Side-chain changes in a minibinder against a DUF721 domain-containing protein

The target is a DUF721 domain-containing protein from Actinomycetota.

Target sequence: MKKQKGPERINIEENSLGINFKKSEQIKNYFNKSSYPWKNDIVTGPLVNNVFIIYVNSKRLQDVIELESLKIINNIEKKLGFSVNSILVQLQNNQQK

Starting binder sequence: SNYSKAERKEIRKKLRIAKRLRQRYKDMKAKIDDENSDEYKSLSRKIFFLQIVIDLYKEKLAQ

Structure prediction before any mutation:
């Protein structure tokens, strides 16, 4: 089909959405190598418009990460060399009980 | 609404792009036989991330 586009159009569309898959993977790897006691209790999401998304399965962990978010951002920026504006922590399991 | 008329139009445009791109990655993944390949795993992560973006834009439009 003449409208099918190669990698350049895919990159343009990804950029228009503000998604950075490479940086998202770098942040995932940063957490995997980190000393955070909760590093195995999170699911890392994408970096979208410099907002990094983390999924947690408990409210207590959500509160812990939100409280520490500025320190985490500073550590990411120092280690990886790019800016992160904020961390959005979402409760992955919204089921009662 | 938290968004102007022009802002909502832009969000709807981005939502359409995100849905189209997610489907394109799904179609590409469907052509790969080896589910353990790096290519298959990379596409799966991109599909997952694009669904997150779709949900974020839907939430913005619901406000």

All structures and effects on binding described here are computed, not measured.

The first round changes isoleucine 17 to phenylalanine in the binder's first helix and is predicted to destabilize the complex. Both side chains rest against target Glu13 and Leu17, but binder Arg20 loses its salt bridge to Glu13 and binder Leu21 leaves target Ile10. The ring may displace its neighbours. The starting design remains the incumbent, the best so far, which only an improvement replaces.

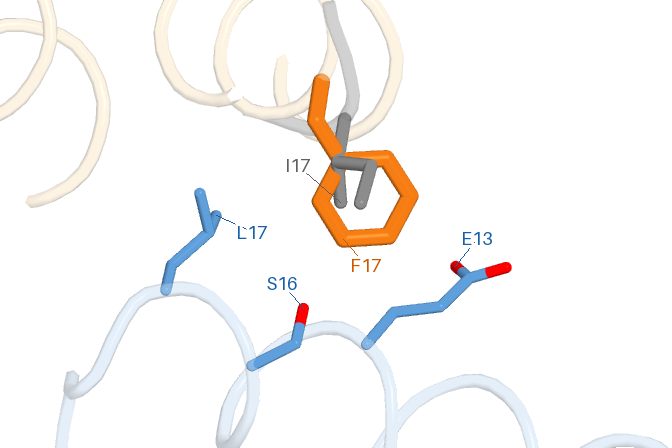
Isoleucine 17 to phenylalanine beside target Glu13, Ser16 and Leu17, with the old side chain gray, the new one orange and target residues blue. Each close-up shows one of several predicted models, with close polar atoms joined by dashes; the discussion ignores those that don't recur across predictions.

Changing isoleucine 52 to proline, in the second helix, gives a poorer predicted binder. Isoleucine touches Pro46 and Tyr55 on the target's strands, whereas proline reaches only Tyr55. Proline also lacks a backbone hydrogen-bond donor, and a disturbed helix could explain why binder Arg45 loses its salt bridge to target Glu25 and binder Leu50 leaves target Ile19.

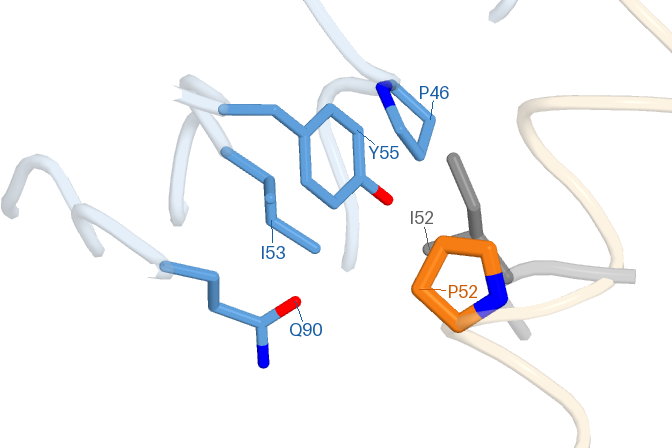
Isoleucine 52 to proline, with target Pro46, Ile53, Tyr55 and Gln90.

For isoleucine 17 to glutamate, the predicted effect is negative. Close contact with target Glu13 and Leu17 gives way to a glancing approach to Ser16 and Leu17. Binder Lys14 gains a hydrogen bond to Ser16, but binder Arg20 again loses its salt bridge. A carboxylate probably suits neither the nonpolar leucine nor the acidic glutamate.

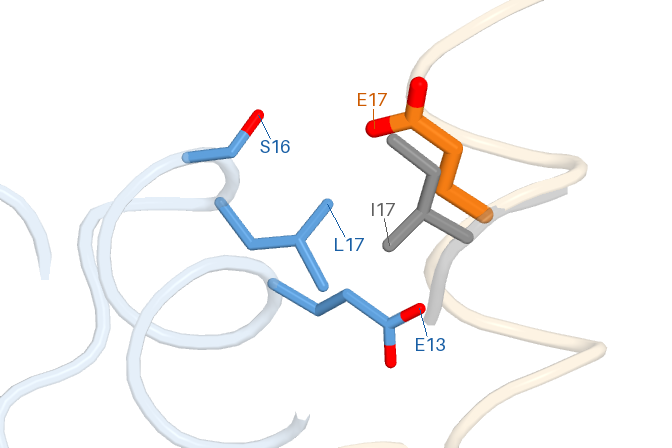
Isoleucine 17 to glutamate, with target Glu13, Ser16 and Leu17.

Lysine 46 to alanine, in the second helix, is inferior by the score. Alanine still meets target Phe21, but binder Lys14 and Leu50 lose contact with target Leu17 and Ile19, respectively. Lysine's long hydrocarbon stem may cover the aromatic ring better than a methyl group can.

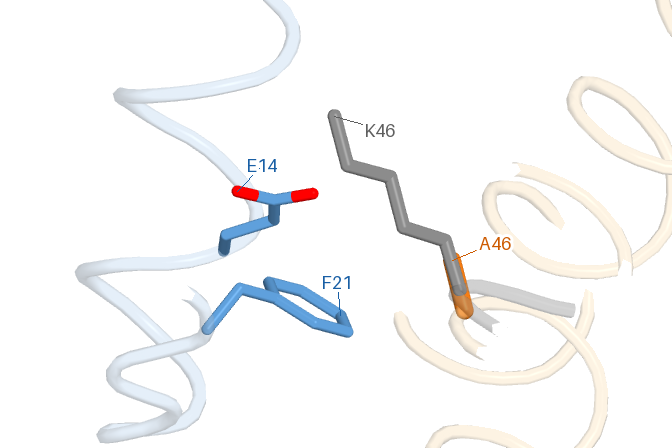
Lysine 46 to alanine, with target Glu14 and Phe21.

The next round combines arginine 45 to glutamine with phenylalanine 48 to lysine, and is predicted to stabilize the complex. Glutamine replaces a salt bridge to target Glu25 with a hydrogen bond. Lys48 grazes target Val43, where phenylalanine had no steady partner. A polar residue may suit this peripheral position, although the two contributions cannot be separated. Both changes enter the incumbent.

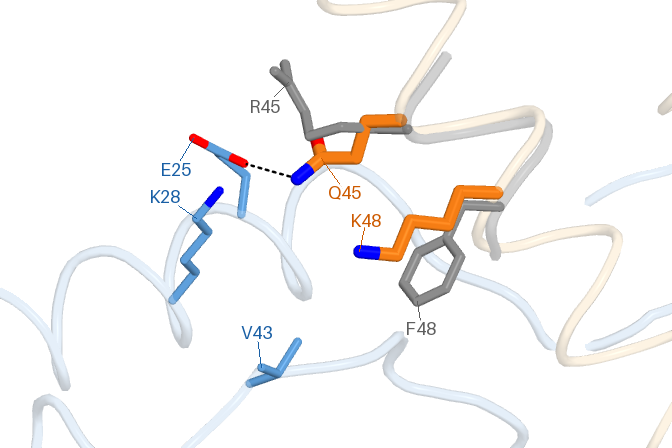
Arginine 45 to glutamine and phenylalanine 48 to lysine, with target Glu25, Lys28 and Val43.

With lysine 14 to glutamate, the first helix is altered again, and the predicted effect is strongly negative. In the incumbent, lysine hydrogen-bonds to the backbone of target Ser16. Glutamate only skims Ser16 and Leu17, and cannot donate a hydrogen bond. The charge reversal may also matter on a target helix bearing Glu13 and Glu14.

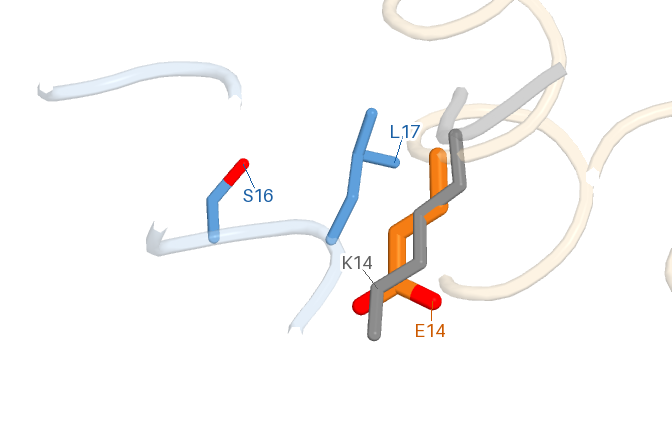
Lysine 14 to glutamate, with target Ser16 and Leu17.

Pairing lysine 14 to phenylalanine with arginine 24 to glycine yields a far poorer predicted binder. The complex cannot be modelled reliably, so the new contacts are unknown. The changes remove the lysine that bonds to target Ser16 and the arginine that touches target Ile10 and forms a salt bridge with Glu13. Glycine may also loosen the helix.

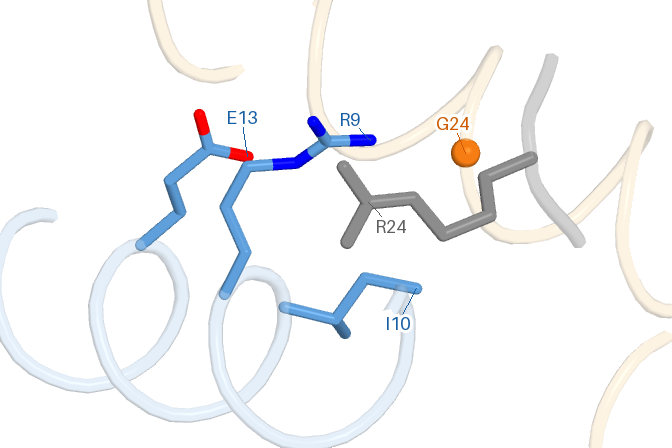
Arginine 24 to glycine, with target Arg9, Ile10 and Glu13.

Arginine 20 to tyrosine is predicted to destabilize the complex. The ring lies against target Arg9 and Glu13 but cannot replace arginine's salt bridge to Glu13. Binder Arg24 loses its own bridge to that glutamate, and binder Lys14 its hydrogen bond. Glu13 appears to prefer a positively charged partner.

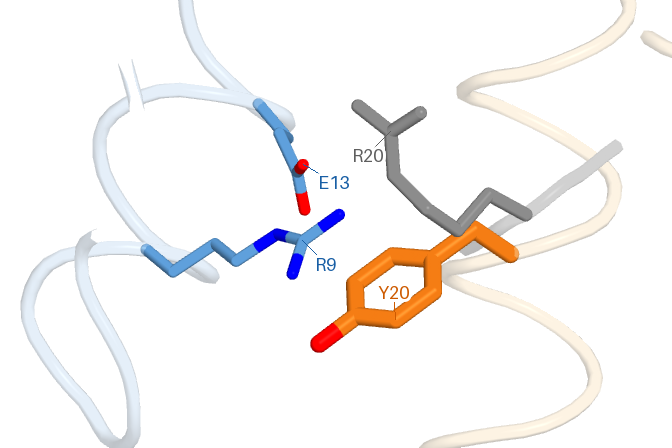
Arginine 20 to tyrosine, with target Arg9 and Glu13.

Together, alanine 18 to methionine and phenylalanine 49 to asparagine are far inferior by the score. Methionine keeps alanine's contact with target Leu17. Phe49, in the second helix, spans target Phe21, Ser24, Gly45 and Pro46, while asparagine misses Ser24 and puts a small amide on a largely nonpolar surface. Binder Leu21 also leaves target Glu14. Either change could be responsible.

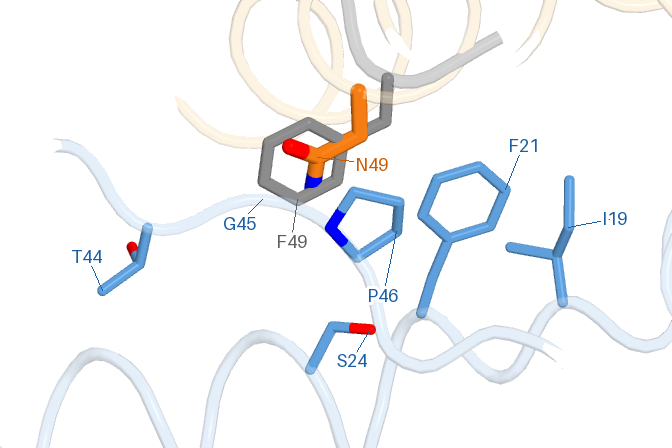
Phenylalanine 49 to asparagine, with target Ile19, Phe21, Ser24, Thr44, Gly45 and Pro46.

Lysine 46 to valine has a strongly negative predicted effect. Contact with target Phe21 persists, but binder Lys14 loses its hydrogen bond and binder Arg24 leaves target Ile10. Like alanine, valine lacks lysine's reach and charge, and its branching near the backbone is also unfavorable in a helix.

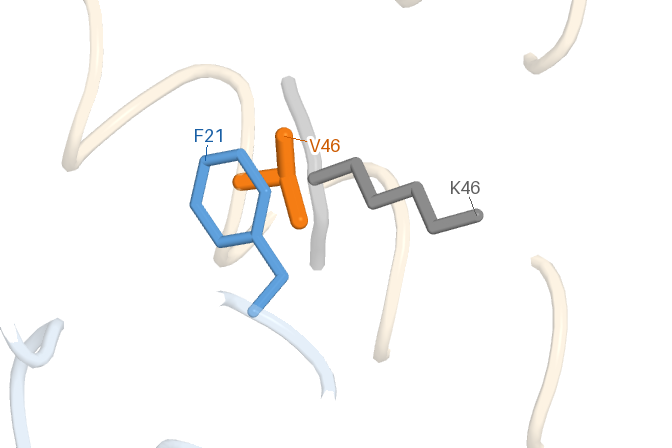
Lysine 46 to valine, with target Phe21.

A round joining arginine 24 to methionine with phenylalanine 49 to threonine produces a poorer predicted binder. Methionine retains target Ile10 and avoids the like charge of Arg9, but gives up the Glu13 salt bridge. Threonine keeps target Phe21 and Pro46 and adds Ile19, while losing Ser24 and Gly45. Binder Ile52 also leaves target Tyr55. Both the lost charge and the lost ring may contribute.

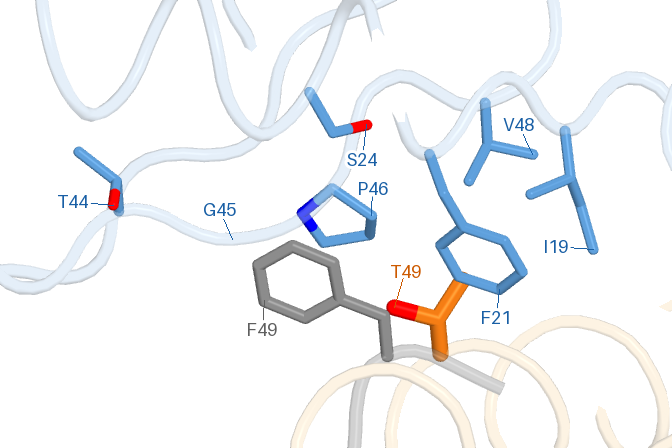
Phenylalanine 49 to threonine, with target Ile19, Phe21, Ser24, Thr44, Gly45, Pro46 and Val48.

Leucine 21 to isoleucine, in the first helix, is inferior by the score. Leucine contacts target Ile10 and Glu14, whereas its isomer contacts Glu13 and Glu14. Moving the branch point thus exchanges a hydrophobic partner for a charged one, suggesting that shape matters here.

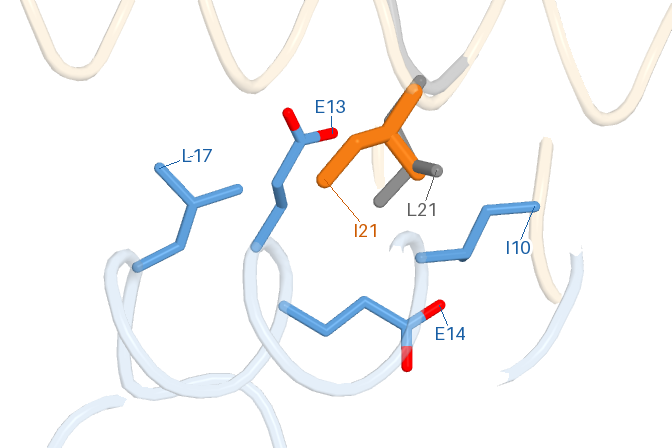
Leucine 21 to isoleucine, with target Ile10, Glu13, Glu14 and Leu17.

Isoleucine 17 to leucine, made with lysine 46 to glutamate, is predicted to destabilize the complex. Leucine preserves the contacts with target Glu13 and Leu17. Glu46 stays against target Phe21 and forms a salt bridge with Arg9, but sits near the like charge of Glu14. That repulsion, and binder Arg20's lost bridge to Glu13, may outweigh the new pairing, though neither change is tested alone.

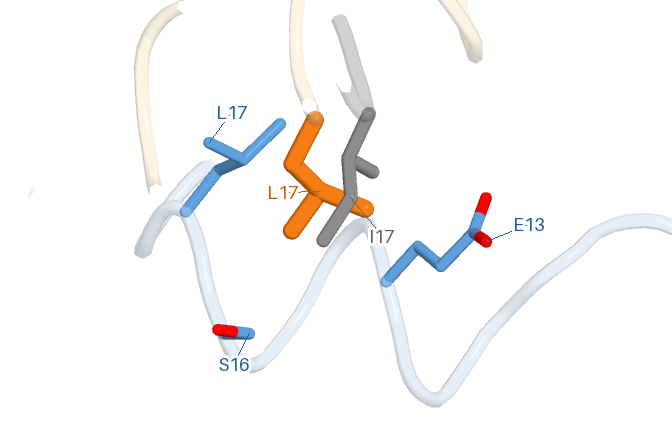
Isoleucine 17 to leucine, with target Glu13, Ser16 and Leu17.

The predicted effect of alanine 18 to leucine is negative. The larger side chain still touches only target Leu17, while binder Lys14, one turn away, loses its bond to target Ser16. As may also be true for methionine, there seems to be little room for added bulk.

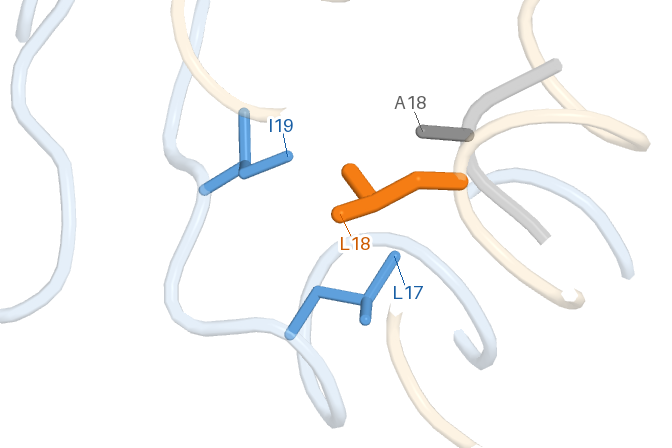
Alanine 18 to leucine, with target Leu17 and Ile19.

Phenylalanine 49 to tyrosine gives a better predicted binder and joins the incumbent. The ring keeps target Phe21, Ser24, Gly45 and Pro46, and binder Tyr25 now also meets Phe21. The hydroxyl forms no evident hydrogen bond, so the gain may come from a subtle improvement in fit.

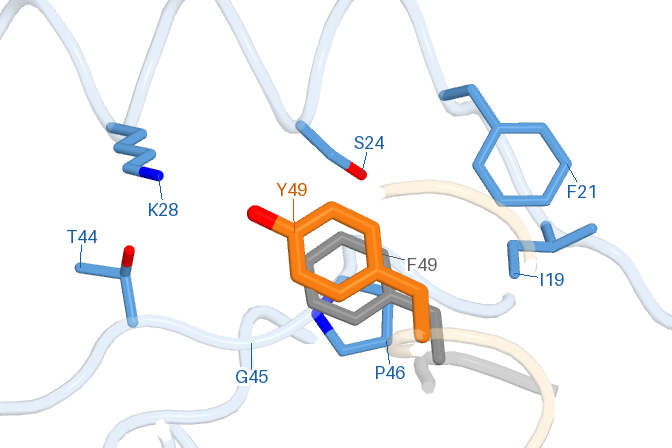
Phenylalanine 49 to tyrosine, with target Ile19, Phe21, Ser24, Lys28, Thr44, Gly45 and Pro46.

Valine 53 to tryptophan, in the second helix, leaves predicted binding essentially unchanged. Valine only brushes target Ile19, Pro46 and Val48. Tryptophan settles against Leu17, Ile19 and Val48 and hydrogen-bonds to the Leu17 backbone. Binder Tyr49 gains a hydrogen bond to target Glu25, while binder Tyr25 leaves target Phe21. The added contacts bring no clear net benefit, and valine stays.

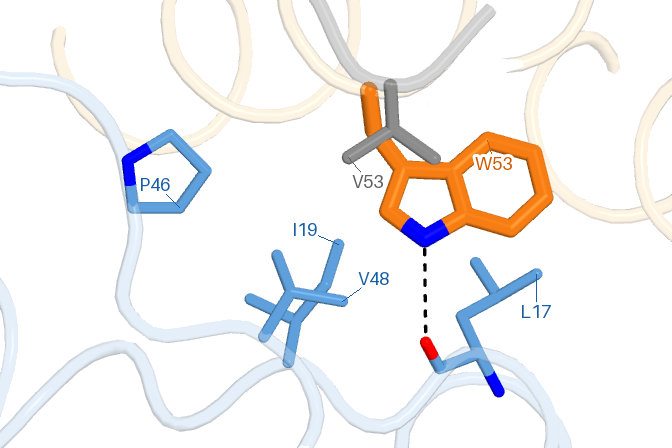
Valine 53 to tryptophan, with target Leu17, Ile19, Pro46 and Val48.

Changing tyrosine 25 to histidine, in the first helix, is inferior by the score. Histidine preserves the hydrogen bond to target Glu14 but loses tyrosine's contacts with Ile10 and Phe21. Although binder Leu50 and Val53 now reach target Ile19, the hydrogen bond seems insufficient without the larger ring.

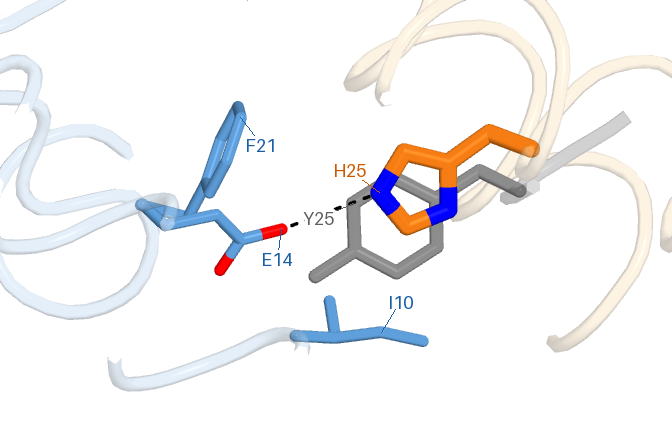
Tyrosine 25 to histidine, with target Ile10, Glu14 and Phe21.

Tyrosine 25 to tryptophan, combined with leucine 56 to alanine, is predicted to destabilize the complex greatly. Tryptophan touches target Ile10, Glu14 and Phe21 but loses the Glu14 hydrogen bond. Alanine gives up leucine's faint contact with target Ile53 and Gln90. Position 25 may need both ring contact and hydrogen bonding, although the second change clouds that inference.

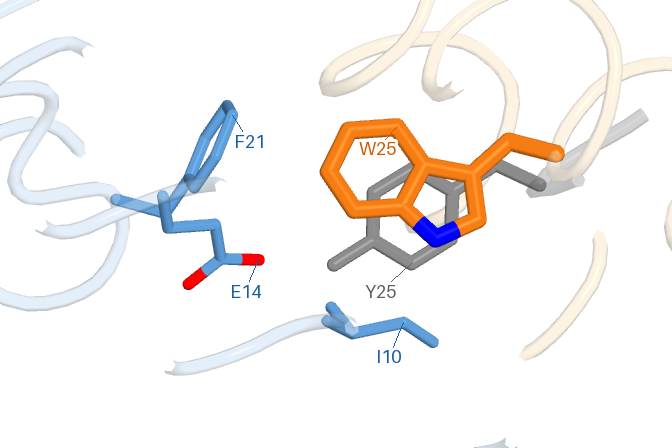
Tyrosine 25 to tryptophan, with target Ile10, Glu14 and Phe21.

For tyrosine 57 to leucine, late in the second helix, the predicted effect is positive, and the change is retained. Tyrosine grazes target Leu17, while leucine has no steady target contact. Binder Lys14 loses its bond to target Ser16, showing that this bond is dispensable, and binder Tyr25 leaves target Ile10. The contacts do not explain the gain.

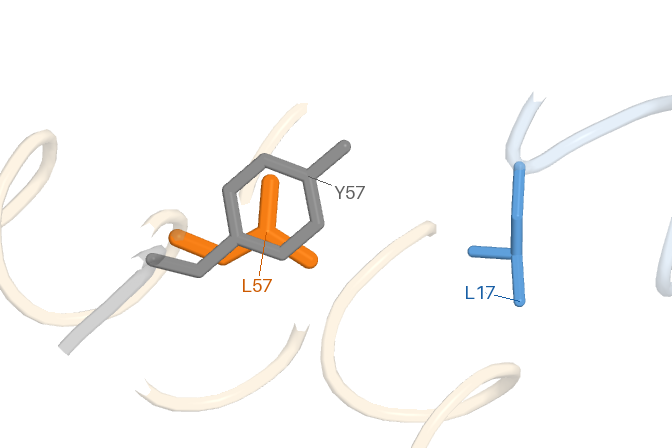
Tyrosine 57 to leucine, with target Leu17.

This incumbent is the best design overall. Carrying Gln45, Lys48, Tyr49 and Leu57, it is a far better predicted binder than the starting design, and its interface is modelled with confidence.

Final binder sequence: SNYSKAERKEIRKKLRIAKRLRQRYKDMKAKIDDENSDEYKSLSQKIKYLQIVIDLLKEKLAQ

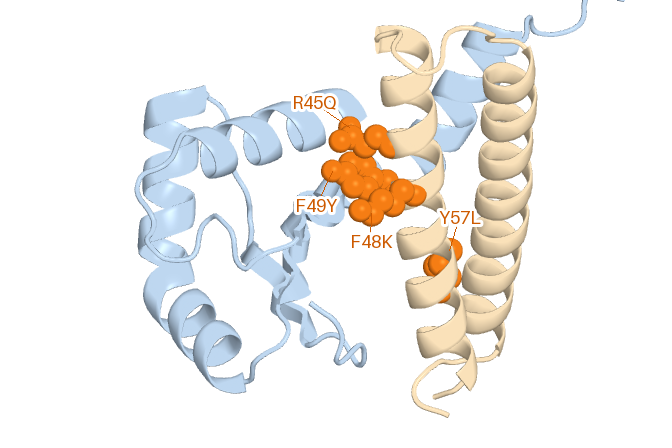
The final complex, with the target pale blue, the binder pale orange and side chains that differ from the start as orange spheres.

Against this target, the predictions favor a first helix that surrounds target Leu17 with Lys14, Ile17 and a small Ala18, and offers Arg20 and Arg24 to target Glu13. Binder Leu21 fits against target Ile10 and Glu14, and binder Tyr25 combines a hydrogen bond to Glu14 with ring contact to Phe21. On the second helix, they favor a long Lys46 and a hydrophobic Leu50 against target Phe21, an aromatic residue at 49, preferably tyrosine, across Phe21, Ser24, Gly45 and Pro46, and Ile52 against target Pro46 and Tyr55. At the margins, the Gln45 and Lys48 pair and Leu57 are preferred.

The predictions disfavor glutamate at binder positions 14 and 17, added bulk at 17 and 18, isoleucine at 21, short side chains at 46 and proline at 52. Removing either arginine that pairs with target Glu13, or putting a small polar residue at 49, is also best avoided, although the evidence at 24 and 49 comes from paired changes.